User: A tyrosine juts from a helix of the target, a DUF305 domain-containing protein, with charged side chains nearby. What does this site ask of a 66-residue minibinder?

Target: MRHHLWRTAAPTALLVLAGLALAGCGDNSDSGTMPGMDHGAPSSTQSSSAPAAGDFNDADVTFATQMIPHHQQAVQMANMADYNASAPAVKKLAKAIRAAQGPEIKTLSAWLTSWGKPVPTPSHGDHSAHEMPGMLSEDELSDLGNASGSTFDRLWAQQMIKHHQGAIGMAKAEQTGGRNAGAVDLARKIATDQAREIAALQRLLARLPAD

Starting binder: DSKKKFQALKKAILDAYEALTIMPGSVPDADIDELAKHMKKLKKDPDSLKKLEDFAALVARLAAKA

The predicted pose of the binder on its target:
């Protein structure tokens, strides 16, 4: 028995998703990250894209390659707080984390492109996401996404602390081994800012109800 | 069987939401807030086709802007 209620909605929603996938694969935002390293720059002086085209080594590439998916998961966790969190302090901190890490993803991606290296694509729970320090597994993300109220708030804060600790470790490795001045400077900023955010998360966690 | 199709559709829409919102600079904070409001409605009524469709339409609209 076919109810009229179902026959138009499903096809419409599917078409919407197909359109979104195409838009998500769009090549906007990366036009400035294309190899503009054509040596035919006007003015005939040195390369005009100095910060992006600077000297780099394998540590810089590893840092950018690993930090992109690491940051993307932090943004995903922050988005979950908008609809799952009950504490205003959790929502406020999540918005601050998203605001800081989104632009950093763009910068890291631009560097990989300018270095002629592949930019990691968003993963759908690939094993590589689990292998980086402090990353949540697919099951841990699912558990977080399904939590609500004070249970969410506590779990989010605990997992974001571990997540930040992993990012700081990667950032310190870049500071030690990296050659690209921009990437080393960003790594220093990440380590400093995320240590400050860990302190904020710890204070928040101390004030949240126990489960 | 129709329950299986609904859950597959819901997963696809949630995957599209995640892809949209982790892209740098693609979605302003105000639009993130609007998405969160729709997600809350969907979580309160997780089997509602209407709420899933409303969420999907919002995701599509924001993706076209990005």
């Amino acid at each position: 028995m076919r109810h009229h209620l179902w026959r138009t909605a499903a096809p419409t929603a599917l078409l919407v998703l197909a359109g979104l996938a195409l838009a998500g694969c769009g090549d906007n935002s990366d036009s400035g990250t294309m190899p503009g390293m054509d040596h035919g720059a006007p003015s005939s002086t040195q390369s005009s894209s100095a910060p992006a085209a600077g000297d780099f080594n394998d540590a810089d590439v590893t840092f950018a390659t690993q930090m992109i998916p690491h940051h993307q998961q932090a943004v995903q966790m922050a988005n979950m707080a908008d609809y799952n969190a009950s504490a205003p302090a959790v929502k406020k901190l999540a918005k601050a984390i998203r605001a800081a890490q989104g632009p950093e993803i763009k910068t890291l991606s631009a560097w990989l492109t300018s270095w002629g290296k592949p930019v990691p694509t968003p993963s759908h729970g690939d094993h590589s996401a689990h292998e980086m320090p402090g990353m949540l597994s697919e099951d841990e993300l699912s558990d977080l996404g399904n939590a609500s109220g004070s249970t969410f708030d506590r779990l989010w804060a605990q997992q974001m602390i571990k997540h930040h600790q992993g990012a700081i470790g990667m950032a310190k490795a870049e500071q030690t081994g990296g050659r690209n001045a921009g990437a080393v400077d960003l790594a220093r900023k990440i380590a400093t800012d995320q240590a400050r955010e860990i302190a904020a998360l710890q204070r928040l966690l101390a004030r949240l109800p126990a489960d | 069987d129709s329950k299986k199709k609904f859950q597959a559709l819901k997963k696809a829409i949630l995957d599209a939401y995640e892809a949209l919102t982790i892209m740098p600079g693609s979605v302003p904070d105000a639009d993130i807030d609007e998405l969160a409001k729709h997600m809350k409605k969907l979580k309160k009524d997780p089997d509602s086709l209407k709420k899933l469709e409303d969420f999907a339409a919002l995701v599509a609209r924001l993706a076209a802007k990005a």

Reply: All structures and changes in binding here are computed, not measured. Each trial mutates the parent sequence, meaning the best binder so far.

User: Binder Glu18, in helix 1, rests against target Gln76. Would Glu18Tyr be expected to raise or lower binding?

Reply: Lower it, most likely, so the parent sequence stays. No reliable pose emerges to explain why.

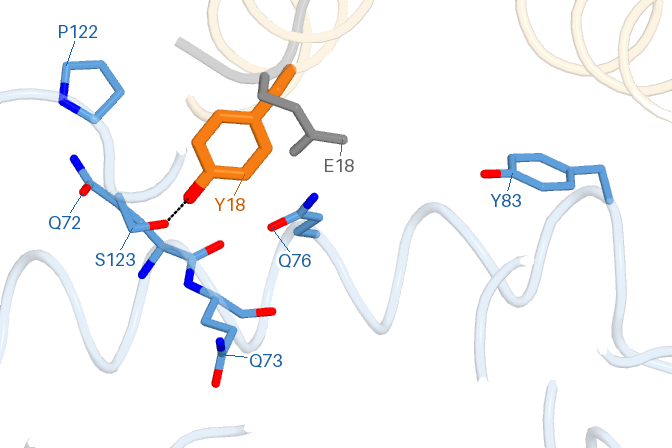
Glu18Tyr near target Gln76 and Pro122, with the old side chain gray, the new one orange and target residues blue. Dashes in these pictures mark polar contacts in a single prediction; the text follows the consensus of the predictions, so the two can differ.

User: Binder Ala36, in helix 2, meets target Asp82. Is Ala36Glu an improvement or a regression?

Reply: A large predicted regression, with no dependable pose. A longer, negative side chain probably crowds and repels that aspartate.

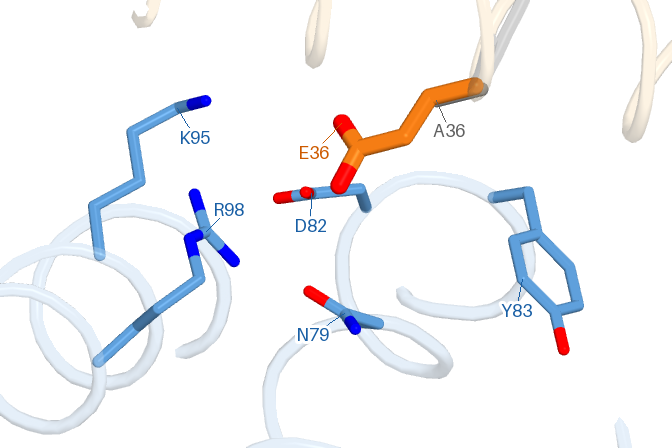
Ala36Glu overlaid on the earlier pose, near target Asp82 and Tyr83.

User: Binder Ile13, in helix 1, grazes target Ala13. Does Ile13Tyr cost anything?

Reply: Yes, predicted binding falls, and the placement becomes uncertain. The ring may be too bulky here.

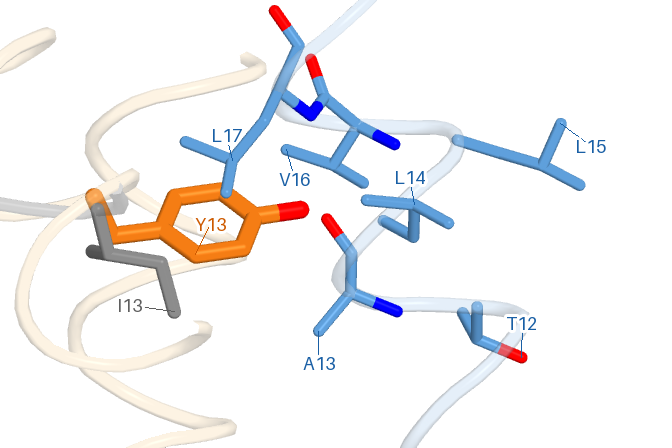
Ile13Tyr overlaid on the earlier pose, near target Ala13 and Leu17.

User: Binder Pro24 lies against target Ile105 and Lys106, while binder Asp33 pairs with target Lys95 near target Asp82. Does Pro24Tyr/Asp33Lys raise, lower or preserve predicted binding?

Reply: It lowers it sharply, leaving no credible pose. Lysine could turn a salt bridge into repulsion, though the tyrosine may share the blame.

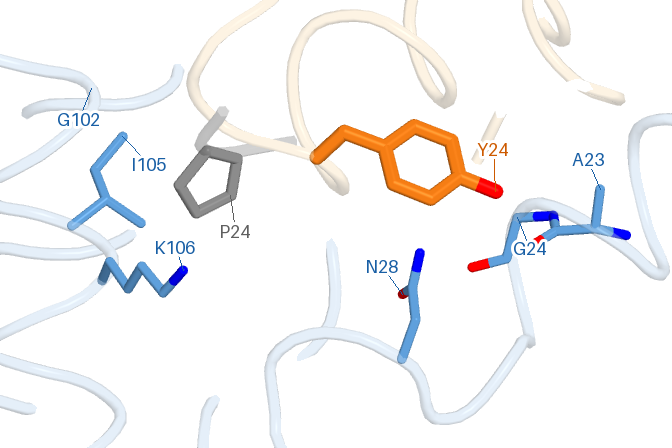
Pro24Tyr overlaid on the earlier pose, near target Ile105 and Lys106.

User: In binder helix 1, Ala19 has no steady partner and Ile22 touches target Gln72, Gln76 and Pro122. Would Ala19Val/Ile22Val strengthen the modelled grip?

Reply: Yes, and this becomes the parent sequence. The pose shifts: binder Val19 reaches target Pro122, binder Val22 adds target Val75, and binder Glu18 hydrogen-bonds to target His124. The compact valines may fit more snugly, but neither is tested alone.

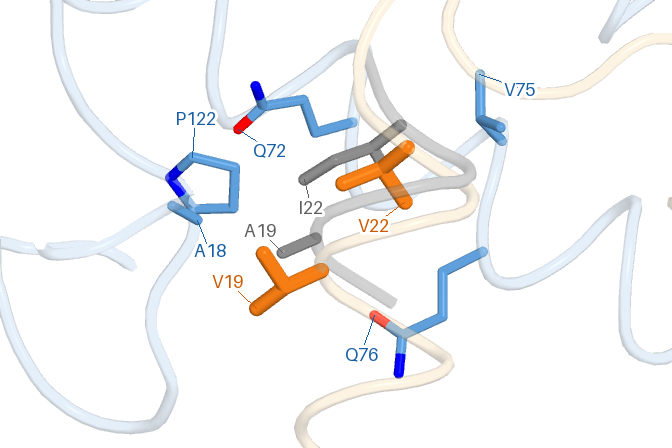
Ala19Val/Ile22Val with target Gln72, Val75, Gln76 and Pro122.

User: Binder Tyr17 brushes target Asn79 and Tyr83, and binder Met39 leans on that same tyrosine. Does Tyr17Asp/Met39Val improve complementarity?

Reply: No, predicted binding worsens greatly, with no reliable pose. Both side chains shrink, plausibly uncovering the target's ring.

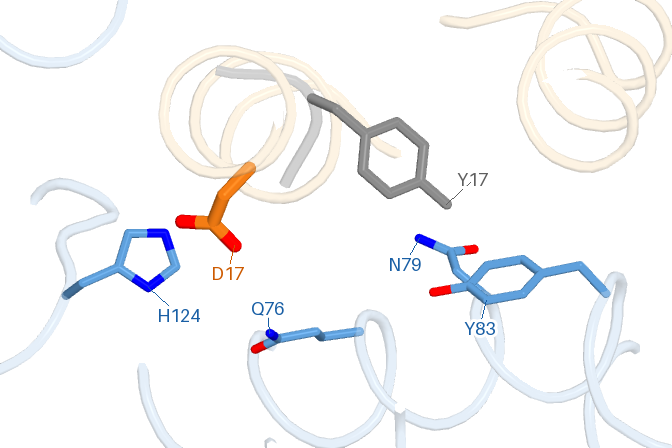
Tyr17Asp overlaid on the earlier pose, near target Asn79 and Tyr83.

User: Binder Glu18 now hydrogen-bonds to target Gln76 and His124. On this parent sequence, would Glu18Tyr be expected to raise or lower binding?

Reply: Raise it, most likely, and it is carried forward. In a shifted pose, binder Tyr18 lies against target Gln76, Pro122 and His124, and binder Phe6 meets target Trp6. The same mutation hurts without the valines, so they may position the helix to accommodate the ring.

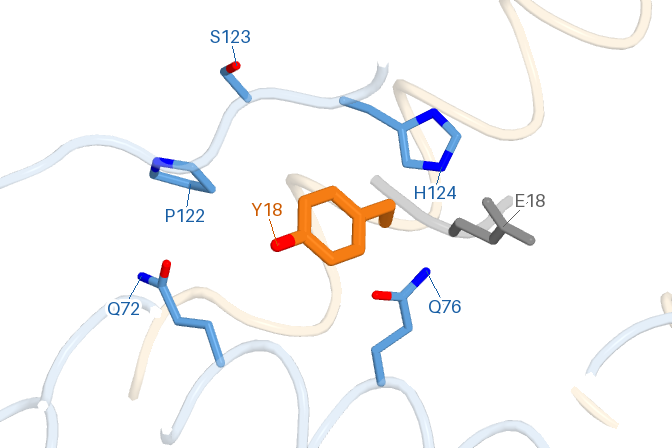
Glu18Tyr with target Gln76, Pro122 and His124.

User: Binder Ile13 now lacks a steady contact, and binder Asp29, in helix 2, just reaches target Arg98. Is Ile13Thr/Asp29Glu a step forward or back?

Reply: A predicted step forward, and both are kept. Binder Glu29 forms salt bridges with target Lys95 and Arg98, while binder Thr13 skims target Leu17. Glutamate's extra reach is a likely reason, though threonine may contribute.

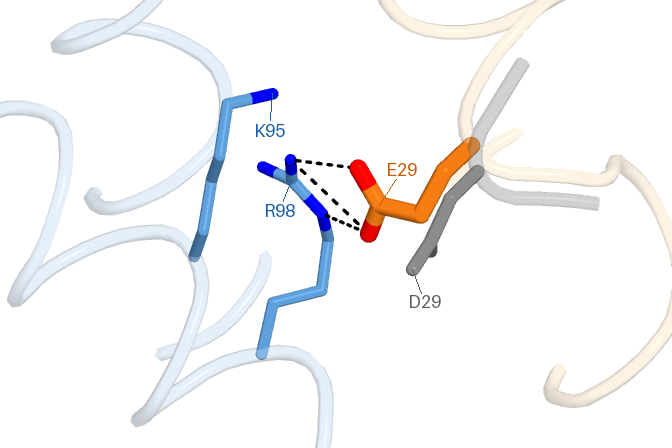
Asp29Glu with target Lys95 and Arg98.

User: Binder Lys5, in helix 1, and Val59, in helix 3, have no lasting target contacts. Does Lys5Gly/Val59Met carry a cost?

Reply: Yes, a large loss of predicted binding. Neither new residue engages the target, but the pose moves: binder Tyr17 settles on target Tyr83, while helix 1 loses contacts with target Trp6 and Leu17. Glycine may loosen that helix, although the contacts leave the cause open.

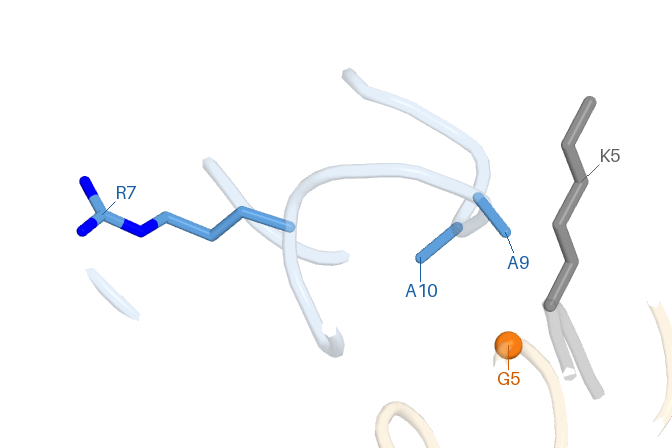
Lys5Gly near target Arg7, Ala9 and Ala10.

User: Binder Ser2 hydrogen-bonds to target Trp6, and binder Ala8 has no regular partner. Does Ser2Pro/Ala8Lys raise, lower or preserve predicted binding?

Reply: It roughly preserves it, and the parent sequence stays. Neither new residue holds the target, and helix 1 loses contacts with target Trp6, Leu17 and Leu20, suggesting that these matter little.

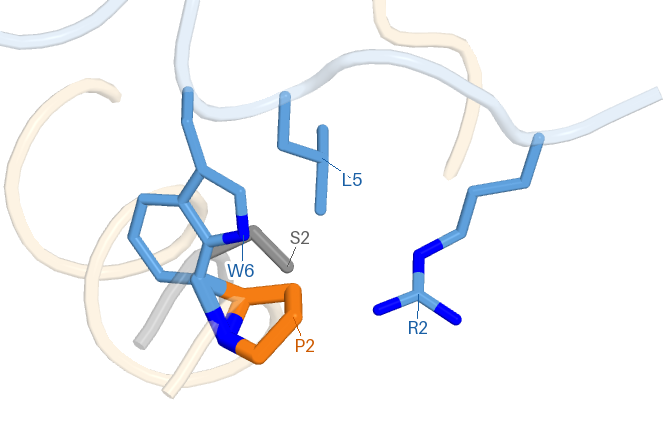
Ser2Pro near target Arg2, Leu5 and Trp6.

User: Binder Ala16 touches target Leu20, and binder Tyr18 lies along target Gln76, Pro122 and Ser123. Would Ala16Glu/Tyr18Ser tighten the modelled grip?

Reply: No, it weakens it greatly. Binder Glu16 finds no stable partner, binder Ser18 only grazes target Gln76, and binder Asp15 loses its hydrogen bond to target His124. Losing the ring's broad surface may matter, as may placing a charge near leucine.

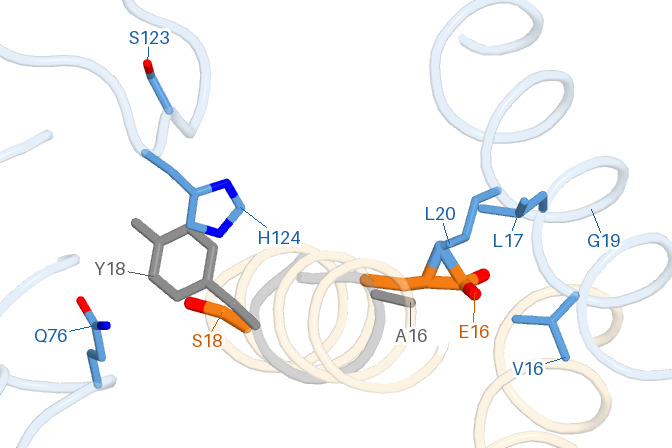
Ala16Glu/Tyr18Ser with target Leu20, Gln76 and His124.

User: Binder Phe6, Leu9 and Ile32 contact target Trp6, Ala13 and Arg98, respectively. Does Phe6Leu/Leu9Ala/Ile32Lys improve the fit?

Reply: No, predicted binding is far worse, without a trustworthy pose. Lysine may repel the arginine, and the smaller hydrophobic residues may undermine the binder's own packing.

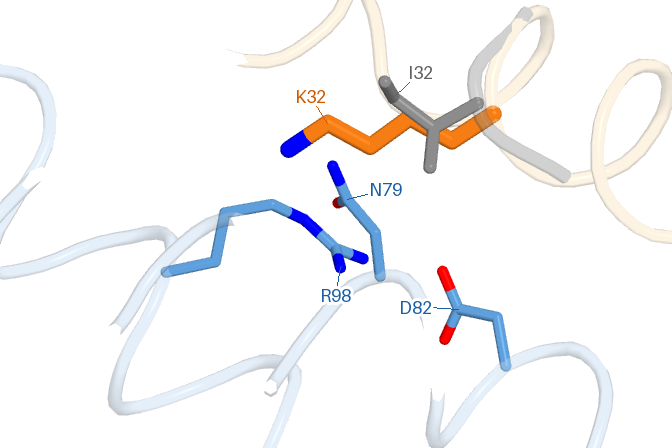
Ile32Lys overlaid on the earlier pose, near target Asp82 and Arg98.

User: Binder Tyr18 sits against target Gln76, Pro122 and Ser123, binder Thr21 hydrogen-bonds to target Asn79, and binder Leu49 touches target Trp6. Which way would Tyr18Ala/Thr21Leu/Leu49Lys be expected to move binding?

Reply: Far down, most likely, and no pose is convincing. Removing a ring, a hydroxyl and a hydrophobic contact together leaves several plausible causes.

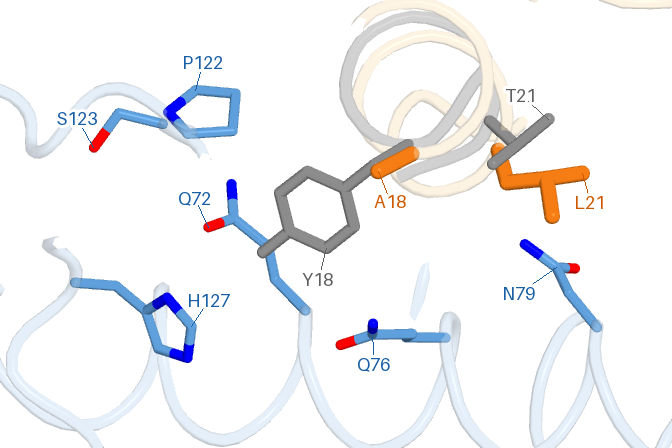
Tyr18Ala/Thr21Leu overlaid on the earlier pose, near target Gln76, Asn79 and Pro122.

User: Binder Ala16 meets target Leu20, and binder Val19 now only skims target Pro122. Is Ala16Ile/Val19Phe an improvement or a regression?

Reply: A predicted regression. Binder Phe19 rests on target Pro122, but binder Ile16 has no steady partner, and helix 1 loses contacts with target Trp6 and Ala13. The added bulk may push the binder into a poorer pose.

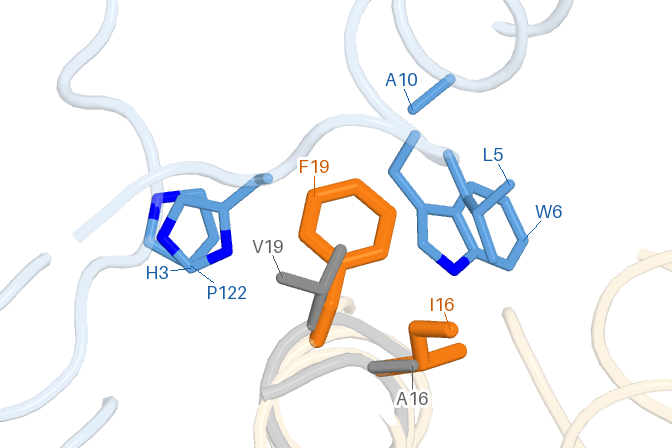
Ala16Ile/Val19Phe with target Trp6 and Pro122, the old binder overlaid on the new pose.

User: Binder Ser2 bonds to target Trp6, binder Pro24 touches target Gly102, Ile105 and Lys106, and binder Ile32 meets target Arg98. Does Ser2Pro/Pro24Met/Ile32Tyr cost anything?

Reply: No, it gains predicted binding and becomes the parent sequence. The pose shifts, with binder Met24 on target Leu17, binder Tyr32 on target Arg98, and binder Ser26 hydrogen-bonded to target Lys106. Binder Pro2 has no steady contact, and binder Tyr18 and Val22 leave target Pro122. Aromatic rings suit arginine's flat end and methionine suits leucine, so either could help.

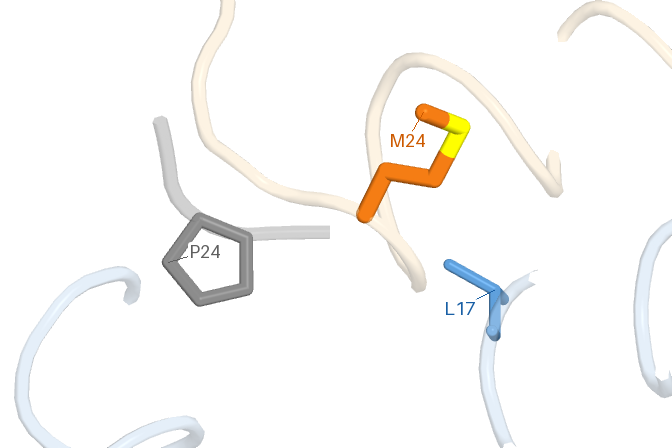
Pro24Met with target Leu17, the old binder overlaid on the new pose.

User: Binder Glu29 pairs with target Lys95 and Arg98, and binder Tyr32 rests on that arginine. Does Glu29Asp/Tyr32Ile raise, lower or preserve predicted binding?

Reply: It lowers it greatly. Binder Asp29 scarcely reaches those partners, binder Ile32 still touches the arginine, and a shift brings binder Asp33 near the like charge of target Asp82. Glutamate's reach again seems useful, but the ring is lost too.

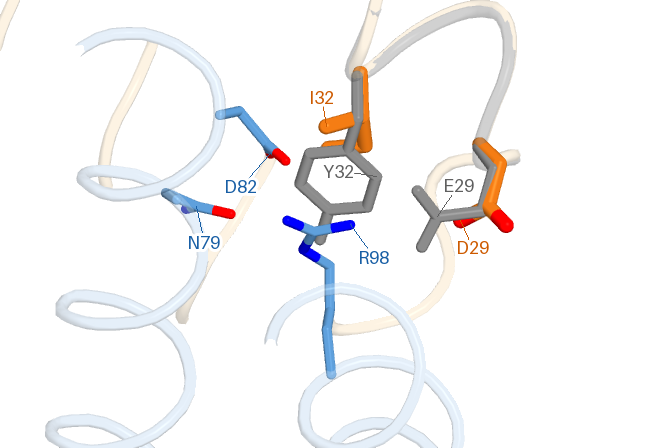
Glu29Asp/Tyr32Ile with target Asp82 and Arg98, the old binder overlaid on the new pose.

User: Binder Tyr17 brushes target Asn79 and Tyr83, binder Tyr18 meets target Gln76, and binder Met24 touches target Leu17. Would Tyr17Ile/Tyr18Trp/Met24Leu strengthen the modelled grip?

Reply: No, it weakens it severely, and no clear pose remains. Shape may matter more here than hydrophobicity alone.

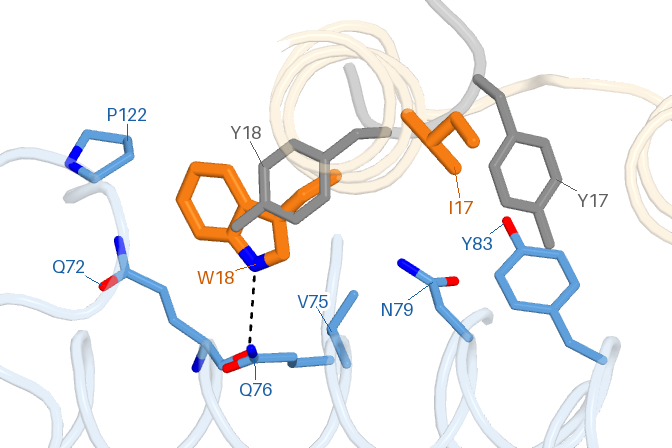
Tyr17Ile/Tyr18Trp near target Gln76, Asn79 and Tyr83.

User: Binder Tyr17 grazes target Asn79 and Tyr83, binder Thr21 bonds to that asparagine, and binder Glu29 pairs with target Lys95 and Arg98. Does Tyr17Met/Thr21Val/Glu29Trp improve complementarity?

Reply: No, predicted binding is far worse, with no dependable pose. Losing the hydroxyl and the negative charge probably breaks those polar links, though no mutation is isolated.

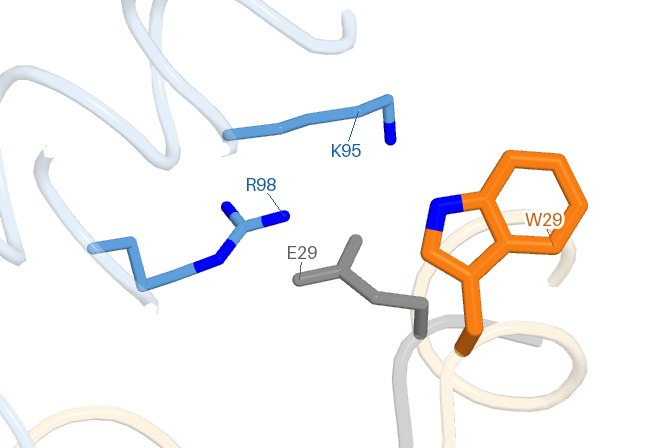
Glu29Trp overlaid on the earlier pose, near target Lys95 and Arg98.

User: Which design comes out best?

Reply: The one carrying Ser2Pro/Ile13Thr/Glu18Tyr/Ala19Val/Ile22Val/Pro24Met/Asp29Glu/Ile32Tyr. It is predicted to bind far better than the start, with a confidently modelled interface.

Its sequence: DPKKKFQALKKATLDAYYVLTVMMGSVPEADYDELAKHMKKLKKDPDSLKKLEDFAALVARLAAKA

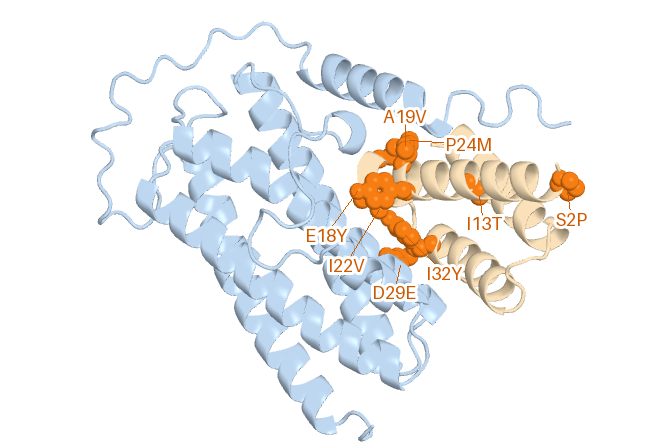
The final complex, with the target pale blue, the binder pale orange and side chains that differ from the start as orange spheres.

User: What does this target want from a binder?

Reply: On binder helix 1, the predictions favor Tyr18 against target Gln76, provided valines occupy positions 19 and 22. Binder Thr21 offers a hydroxyl to target Asn79, binder Met23 and Met24 cover target Pro122 and Leu17, and Ser26 in the binder's loop bonds to target Lys106.

On binder helix 2, they favor acidic Glu29 and Asp33 with aromatic Tyr32, facing target Lys95 and Arg98. Small binder Ala36 fits beside target Asp82, while the long side chains of binder Met39, Lys40 and Lys43 surround target Tyr83.

They disfavor glutamate at binder position 36 and tyrosine at 13. Judging only from combined mutations, they also argue against lysine at binder positions 32 or 33, small residues at 18, glycine at 5, and replacing Tyr17 or Thr21.